# Redesigning a minibinder against the chaperone NapD

The target is NapD from Desulfobulbus sp.: MLIHTRLFMVVGGVVITVSPADKREVELALIKLMGVQVYGSDEEGNIIATITSEDEATMNTVIENINVLAPVTRVHIAYLNNDTVDDNFM

The starting design is a 67-residue minibinder: SKKSLRKILHFLRQLKKQLKQIIEDVKKNGGDGNDNENDEELIKTLERAIKLLEKIIKKLEEELKND

In silico complex, binder last:
Amino acid sequence: MLIHTRLFMVVGGVVITVSPADKREVELALIKLMGVQVYGSDEEGNIIATITSEDEATMNTVIENINVLAPVTRVHIAYLNNDTVDDNFM
Amino acid sequence: SKKSLRKILHFLRQLKKQLKQIIEDVKKNGGDGNDNENDEELIKTLERAIKLLEKIIKKLEEELKND
Repeated sequence: MLIHTRLFMVVGGVVITVSPADKREVELALIKLMGVQVYGSDEEGNIIATITSEDEATMNTVIENINVLAPVTRVHIAYLNNDTVDDNFM
Repeated sequence: SKKSLRKILHFLRQLKKQLKQIIEDVKKNGGDGNDNENDEELIKTLERAIKLLEKIIKKLEEELKND
């Protein structure tokens, strides 16, 4: 039974905005979260990442964990097309 | 490698497109939304995020091209 045969993998793109002073702490915490991959950040405190999860409920839990990482964060999420998460992407 | 890089580019391009759509949606509903000052800050944040995203995409495209 292969996990990758499931039809629903949820991928969310996120922009996480923190103060520049909190950026490094938030980045270190983000890489510890399951399914989170950081692609880059800027000096203004914007962090670009993706979240991959098994379902929307798990995605919401990860987002909640991000929201409590820093006192001043803004998280913007866009759900991405997940019909390409099968073997072709993995 | 190249497969992983193409997958990442696919997701980042989708993210960029959706951020632009969010900006357009907020602009369309601006003035009749709940918090106009939060809308302006959201748009500024998303515009900066799109610039960052374009830099990341361009860097990754150059990596793909050089292989």

The binder lays two helices across the target's β-sheet. Helix 1 covers target Val11, Gly13, Ala78 and Leu80, helix 2 covers Ile48, His76 and the stretch from Gly40 to Asp42, and both reach Val15 and Tyr39. The site thus combines small and nonpolar residues with a more polar rim.

All structures and outcomes here are computed rather than measured, with each effect resting on a structure prediction model's score for the interface. Each candidate makes one or more swaps in the working design, the best binder so far.

## 1. Lys7 to His, Lys59 to Arg

This pair of swaps is predicted to be helpful and becomes the working design. Neither lysine had a steady partner, and His7 has none either, but Arg59 hydrogen-bonds to the backbone of target Tyr39. Arginine's long, donor-rich side chain may anchor helix 2, although the binder also shifts position and neither swap is tested alone.

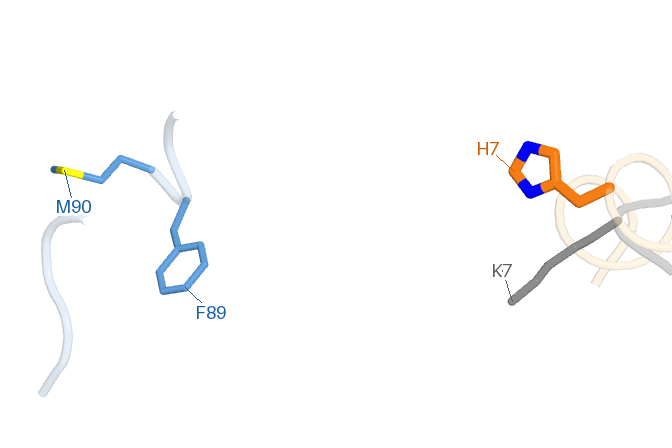
Lys7 to His with target Phe89 and Met90, showing the old side chain in gray, the new in orange and the target's residues in blue. These views use one predicted model apiece and draw its polar contacts as dashes; the discussion ignores those that don't recur across predictions.

## 2. Gln18 to Phe, Arg48 to Tyr

The candidate is far inferior by the score and is dropped. Gln18 rested on target Ala78, and Arg48 on target Glu44. With aromatic rings replacing these flexible polar side chains, the model cannot place the binder reliably, so the cause stays uncertain.

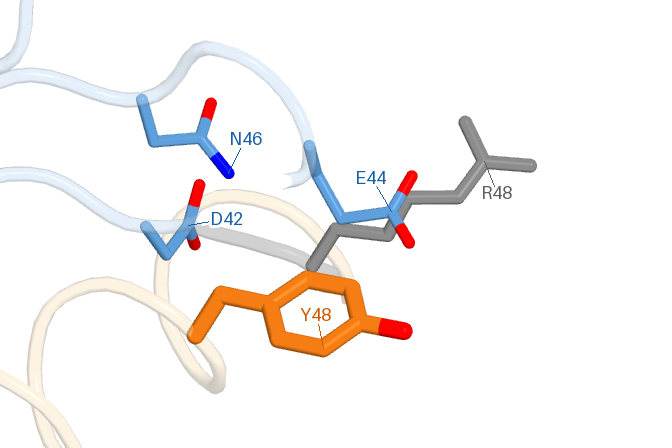
Arg48 to Tyr, with target Asp42, Glu44 and Asn46.

## 3. Leu42 to Thr

Threonine is superior by the score and is kept. Leucine merely leaned against target Arg74, whereas threonine hydrogen-bonds to it, which suggests that a small polar group suits this rim. Binder Gln14 and Gln18 also gain hydrogen bonds to the target backbone at Asn81 and Tyr79, respectively.

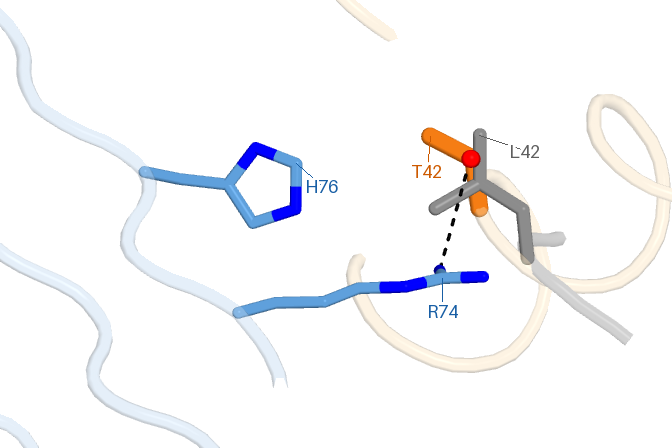
Leu42 to Thr, with target Arg74 and His76.

## 4. Ser4 to Arg

This swap is predicted to be harmful, so serine stays. Ser4 had no stable contact, and arginine only grazes target Gln37, while binder Phe11 loses target Asn82. The longer side chain seems to disturb the interface without finding a useful partner.

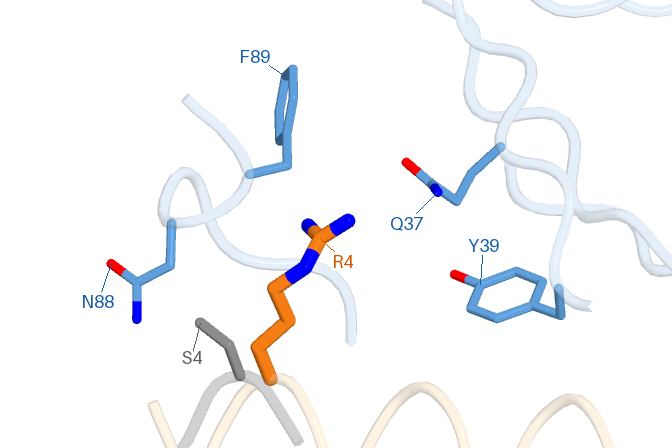
Ser4 to Arg, with target Gln37, Tyr39, Asn88 and Phe89.

## 5. Glu41 to Gln

By the score, glutamine is far inferior, and it is rejected. Glu41 only brushed target Arg74, and Gln41 has no steady contact. Binder Phe11, Gln14 and Leu52 lose interactions too. Since the swap preserves size but removes a negative charge, attraction to Arg74 probably matters more than the light touch implies.

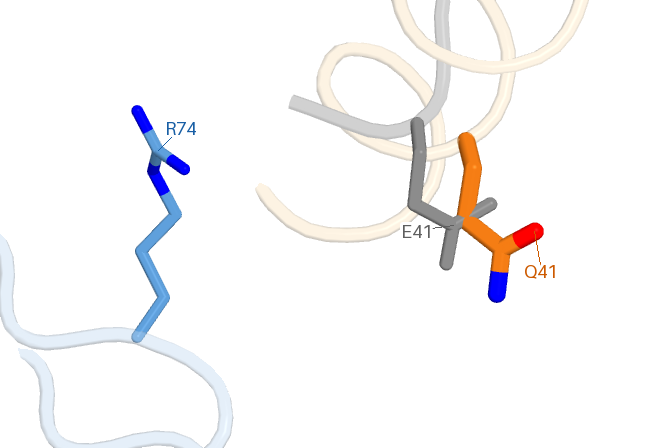
Glu41 to Gln, with target Arg74.

## 6. Phe11 to Ile, Arg48 to His

Together these swaps are predicted to be helpful, and both carry forward. Ile11 keeps target Val11 and Leu80 and trades Asn82 for Gly12, while His48 stays against target Glu44. Binder His7, Ile8 and His10 gain contacts, although Gln14 and Gln18 lose their backbone hydrogen bonds. A smaller residue at 11 may let helix 1 settle differently, but the credit belongs to the pair.

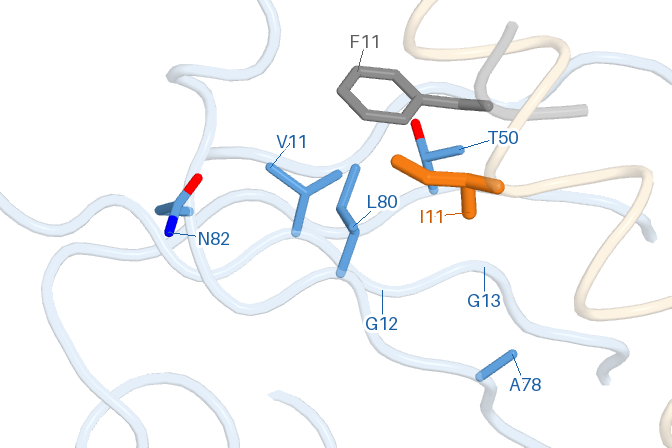
Phe11 to Ile, with target Val11, Gly12, Leu80 and Asn82.

## 7. Leu12 to Tyr, Thr45 to Asn

This candidate is predicted to be very harmful and is discarded. Leu12 scarcely reached the sheet, whereas Tyr12 presses on target Tyr39, Ile48, Ala49 and Thr50. However, Asn45 gives up threonine's contact with target Thr17, and binder Ile8, Leu52 and Leu60 lose contacts. The ring may act as a wedge, gaining locally at the expense of the wider fit.

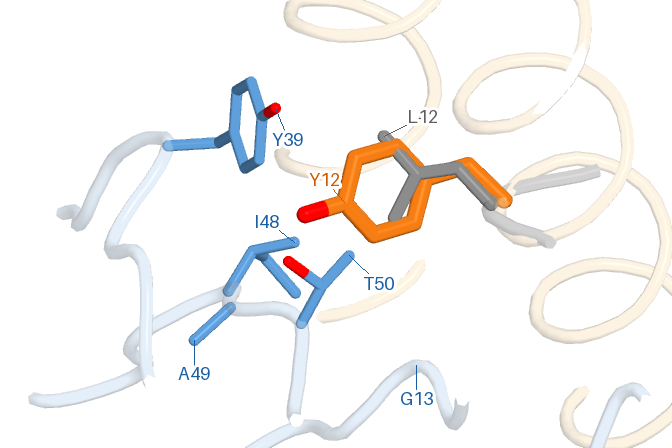
Leu12 to Tyr, with target Tyr39, Ile48, Ala49 and Thr50.

## 8. His7 to Arg, His10 to Lys, Leu15 to Met, His48 to Gly

The set is predicted to be harmless but no improvement, leaving the working design unchanged. Arg7 hydrogen-bonds to the backbone of target Thr84, while Lys10 loses target Leu80 and Gly48 loses target Glu44. Met15 still covers target Gly13, Val14 and Ala78, and binder Ile11 and Gln14 meet target Tyr79. Gains and losses appear to cancel.

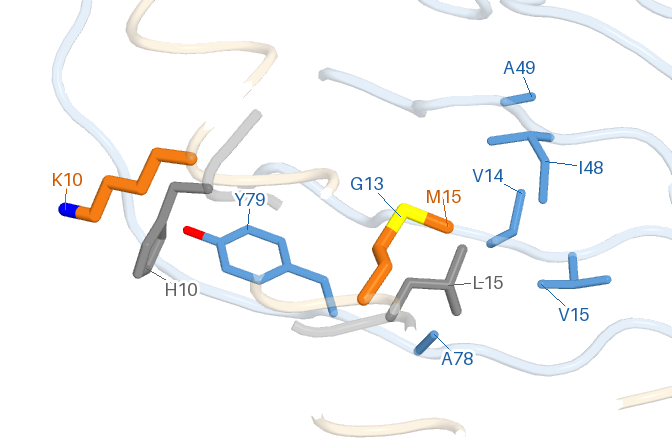
Leu15 to Met and His10 to Lys, with target Gly13, Val14, Ala78 and Tyr79.

## 9. His7 to Tyr

Tyrosine is about level by the score, so histidine remains. Both rings touch target Val11, and tyrosine exchanges target Asp83 for Leu80, apparently an even trade.

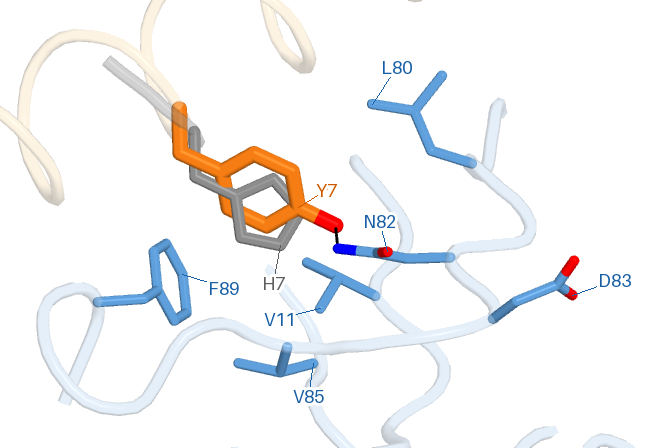
His7 to Tyr, with target Val11, Leu80 and Asp83.

## 10. His10 to Tyr, Arg59 to Met

The pair is far inferior by the score and is set aside. Tyr10 retains target Leu80 and adds Phe89, but methionine cannot replace arginine's hydrogen bond to the backbone of target Tyr39. Losing that bond is a plausible cause, consistent with candidate 1, though neither candidate isolates it.

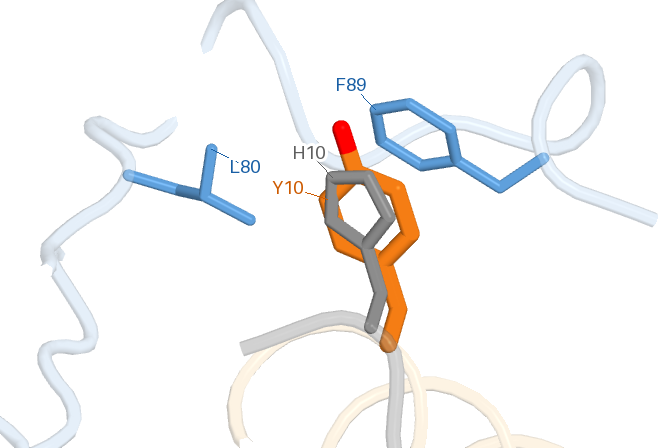
His10 to Tyr, with target Leu80 and Phe89.

## 11. Leu15 to Tyr, Leu19 to Ala, Ile22 to Val, Leu46 to Tyr

These swaps are predicted to be harmful as a group and are not adopted. Tyr15 adds a hydrogen bond to the backbone of target Val15, and Tyr46 stays on target His76. The shortened Ala19 and Val22 both lose His76, and Ala19 also loses Val15. The new bond probably cannot repay the missing nonpolar coverage.

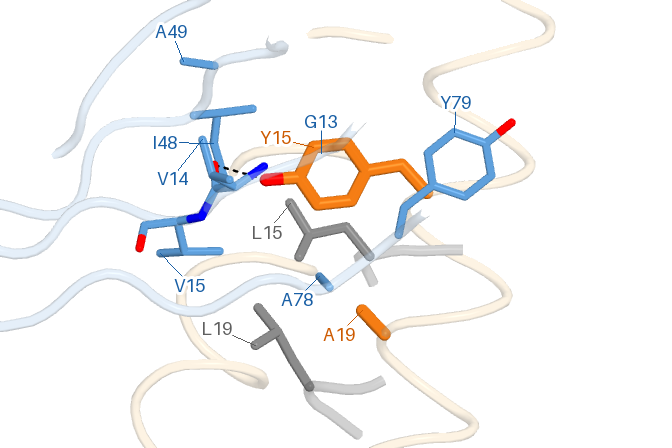
Leu15 to Tyr and Leu19 to Ala, with target Gly13, Val14, Val15 and Ala78.

## 12. Lys3 to Arg, Leu15 to Met, Ile22 to Met, Leu46 to Tyr

Superior by the score, this candidate becomes the working design. Tyr46 keeps leucine's contact with target His76 and adds a hydrogen bond to it. Flexible Met15 lets go of target Val15 and Ile77 but reaches Ile48, and binder Leu19 gains target Ala78. The costs are that Arg3 lacks lysine's salt bridge to target Asp86 and Met22 leaves His76.

Met15 and Tyr46 each appeared in an earlier candidate that brought no gain, so their value may depend on the surrounding residues.

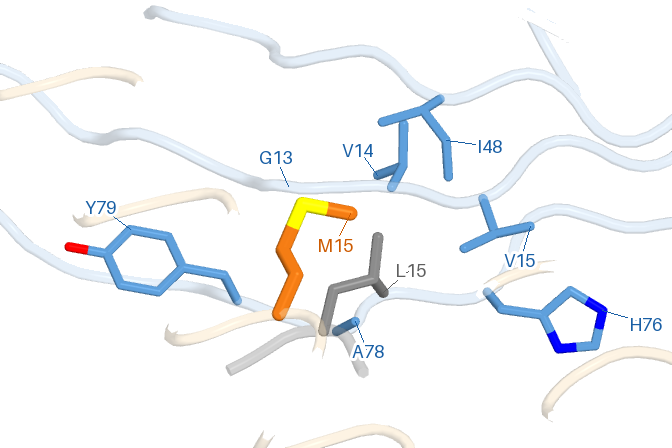
Leu15 to Met, with target Gly13, Val14, Ile48 and Ala78.

## 13. Gln18 to Asn, Leu52 to Phe

The score is essentially unchanged, and the working design stands. Asn18 remains against target Ala78 and adds a hydrogen bond to its backbone. Phe52 covers much the same patch as leucine, but binder Met15 loses target Ile48 and binder Ile56 loses target Gly40. The ring's bulk may offset the new bond.

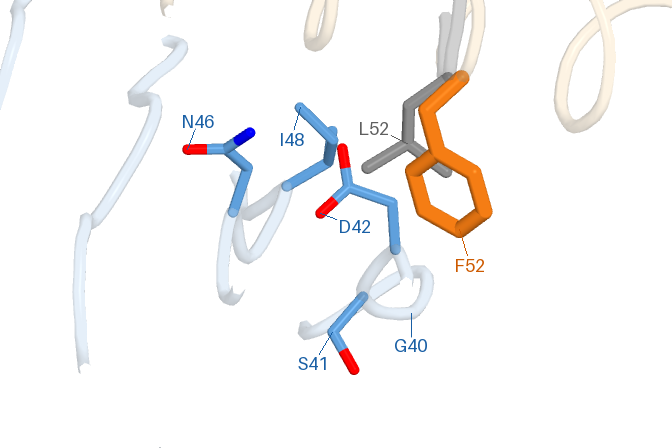
Leu52 to Phe, with target Gly40, Ser41, Asp42 and Ile48.

## 14. Met15 to Trp, Gln18 to Ile

This combination is predicted to be strongly harmful and goes no further. Both positions leave target Ala78 and touch Leu80, with tryptophan also spreading onto target Ala49 and Thr50. Binder Ile11 and Gln14 lose target Tyr79, and binder Leu19 loses target Val15. The large indole may push helix 1 out of its seat.

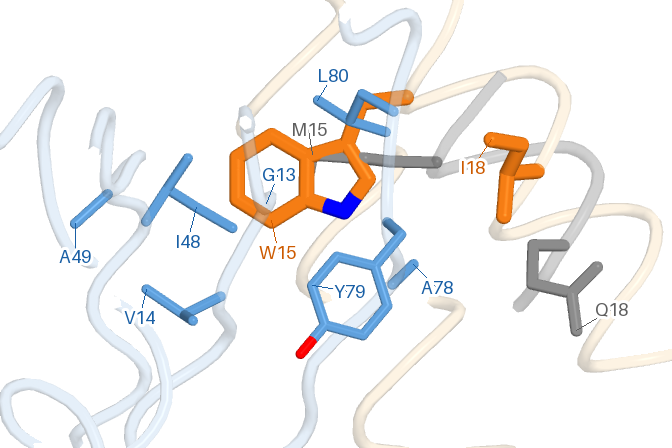
Met15 to Trp and Gln18 to Ile, with target Gly13, Ile48, Ala78 and Leu80.

## 15. Leu19 to Pro, Leu52 to Ala

The result is far inferior by the score, so both leucines stay. Leu19 covered target Val15 and Ala78, and Leu52 the patch around target Gly40 and Ile48. No dependable binding geometry emerges after the swaps. Proline tends to break a helix and alanine removes most of a side chain, so either could be responsible.

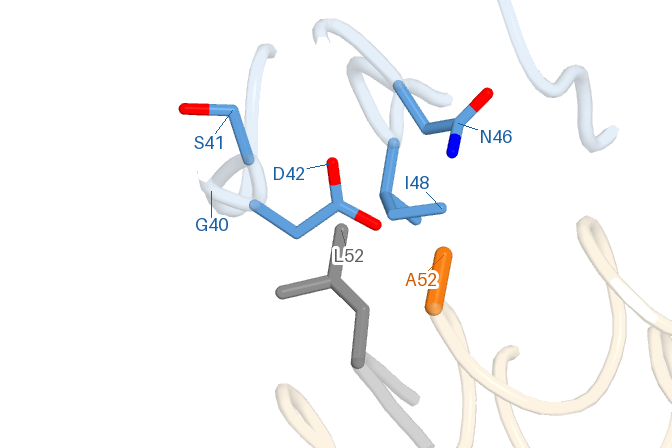
Leu52 to Ala, with target Gly40, Ser41, Asp42 and Ile48.

## 16. Gln18 to Asn, Asp35 to Pro

These swaps are predicted to be helpful and are kept. Where glutamine rested on target Ala78, Asn18 hydrogen-bonds to its backbone. Position 35 has no steady contact before or after, yet its loop neighbors Asp32, Asn34 and Glu37 now engage target Arg74, with Asp32 forming a salt bridge. Proline may stiffen the loop in a useful shape, though its effect is not separated from that of Asn18.

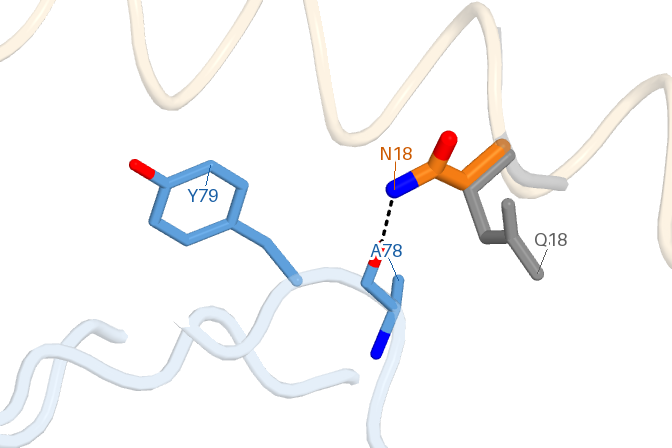
Gln18 to Asn, with target Ala78 and Tyr79.

## The final design

Candidate 16 is the best overall, far superior to the start by the score and with a confidently predicted interface: SKRSLRHILHILRQMKKNLKQMIEDVKKNGGDGNPNENDEETIKTYEHAIKLLEKIIKRLEEELKND

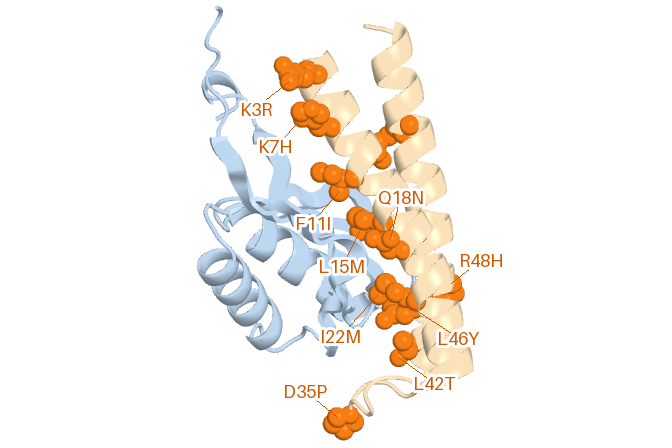
The final complex, with the target in pale blue, the binder in pale orange and side chains that differ from the start as orange spheres.

## What NapD wants from a binder

The predictions favor medium-sized nonpolar side chains over the sheet. Binder Ile11, Met15 and Leu19 cover the region of target Gly13, Val15, Ala78 and Tyr79, while binder Leu52 and Ile56 cover target Gly40 and Ile48.

Around that core, they favor well-placed polar groups: binder Arg59 and Asn18 bonding to the target backbone at Tyr39 and Ala78, and binder Tyr46 to target His76. Near target Arg74, they favor a small polar residue at binder position 42, an acid at 41 and an acidic loop.

The modelled results argue against neutralizing binder Glu41 or placing arginine at 4. Less directly, because the swaps came in groups, they warn against removing Arg59, shortening Leu19 or Leu52, putting proline inside a helix, and placing large rings at 12, 15 or 18. A side chain that touches more of the target should always be judged alongside what its neighbors lose.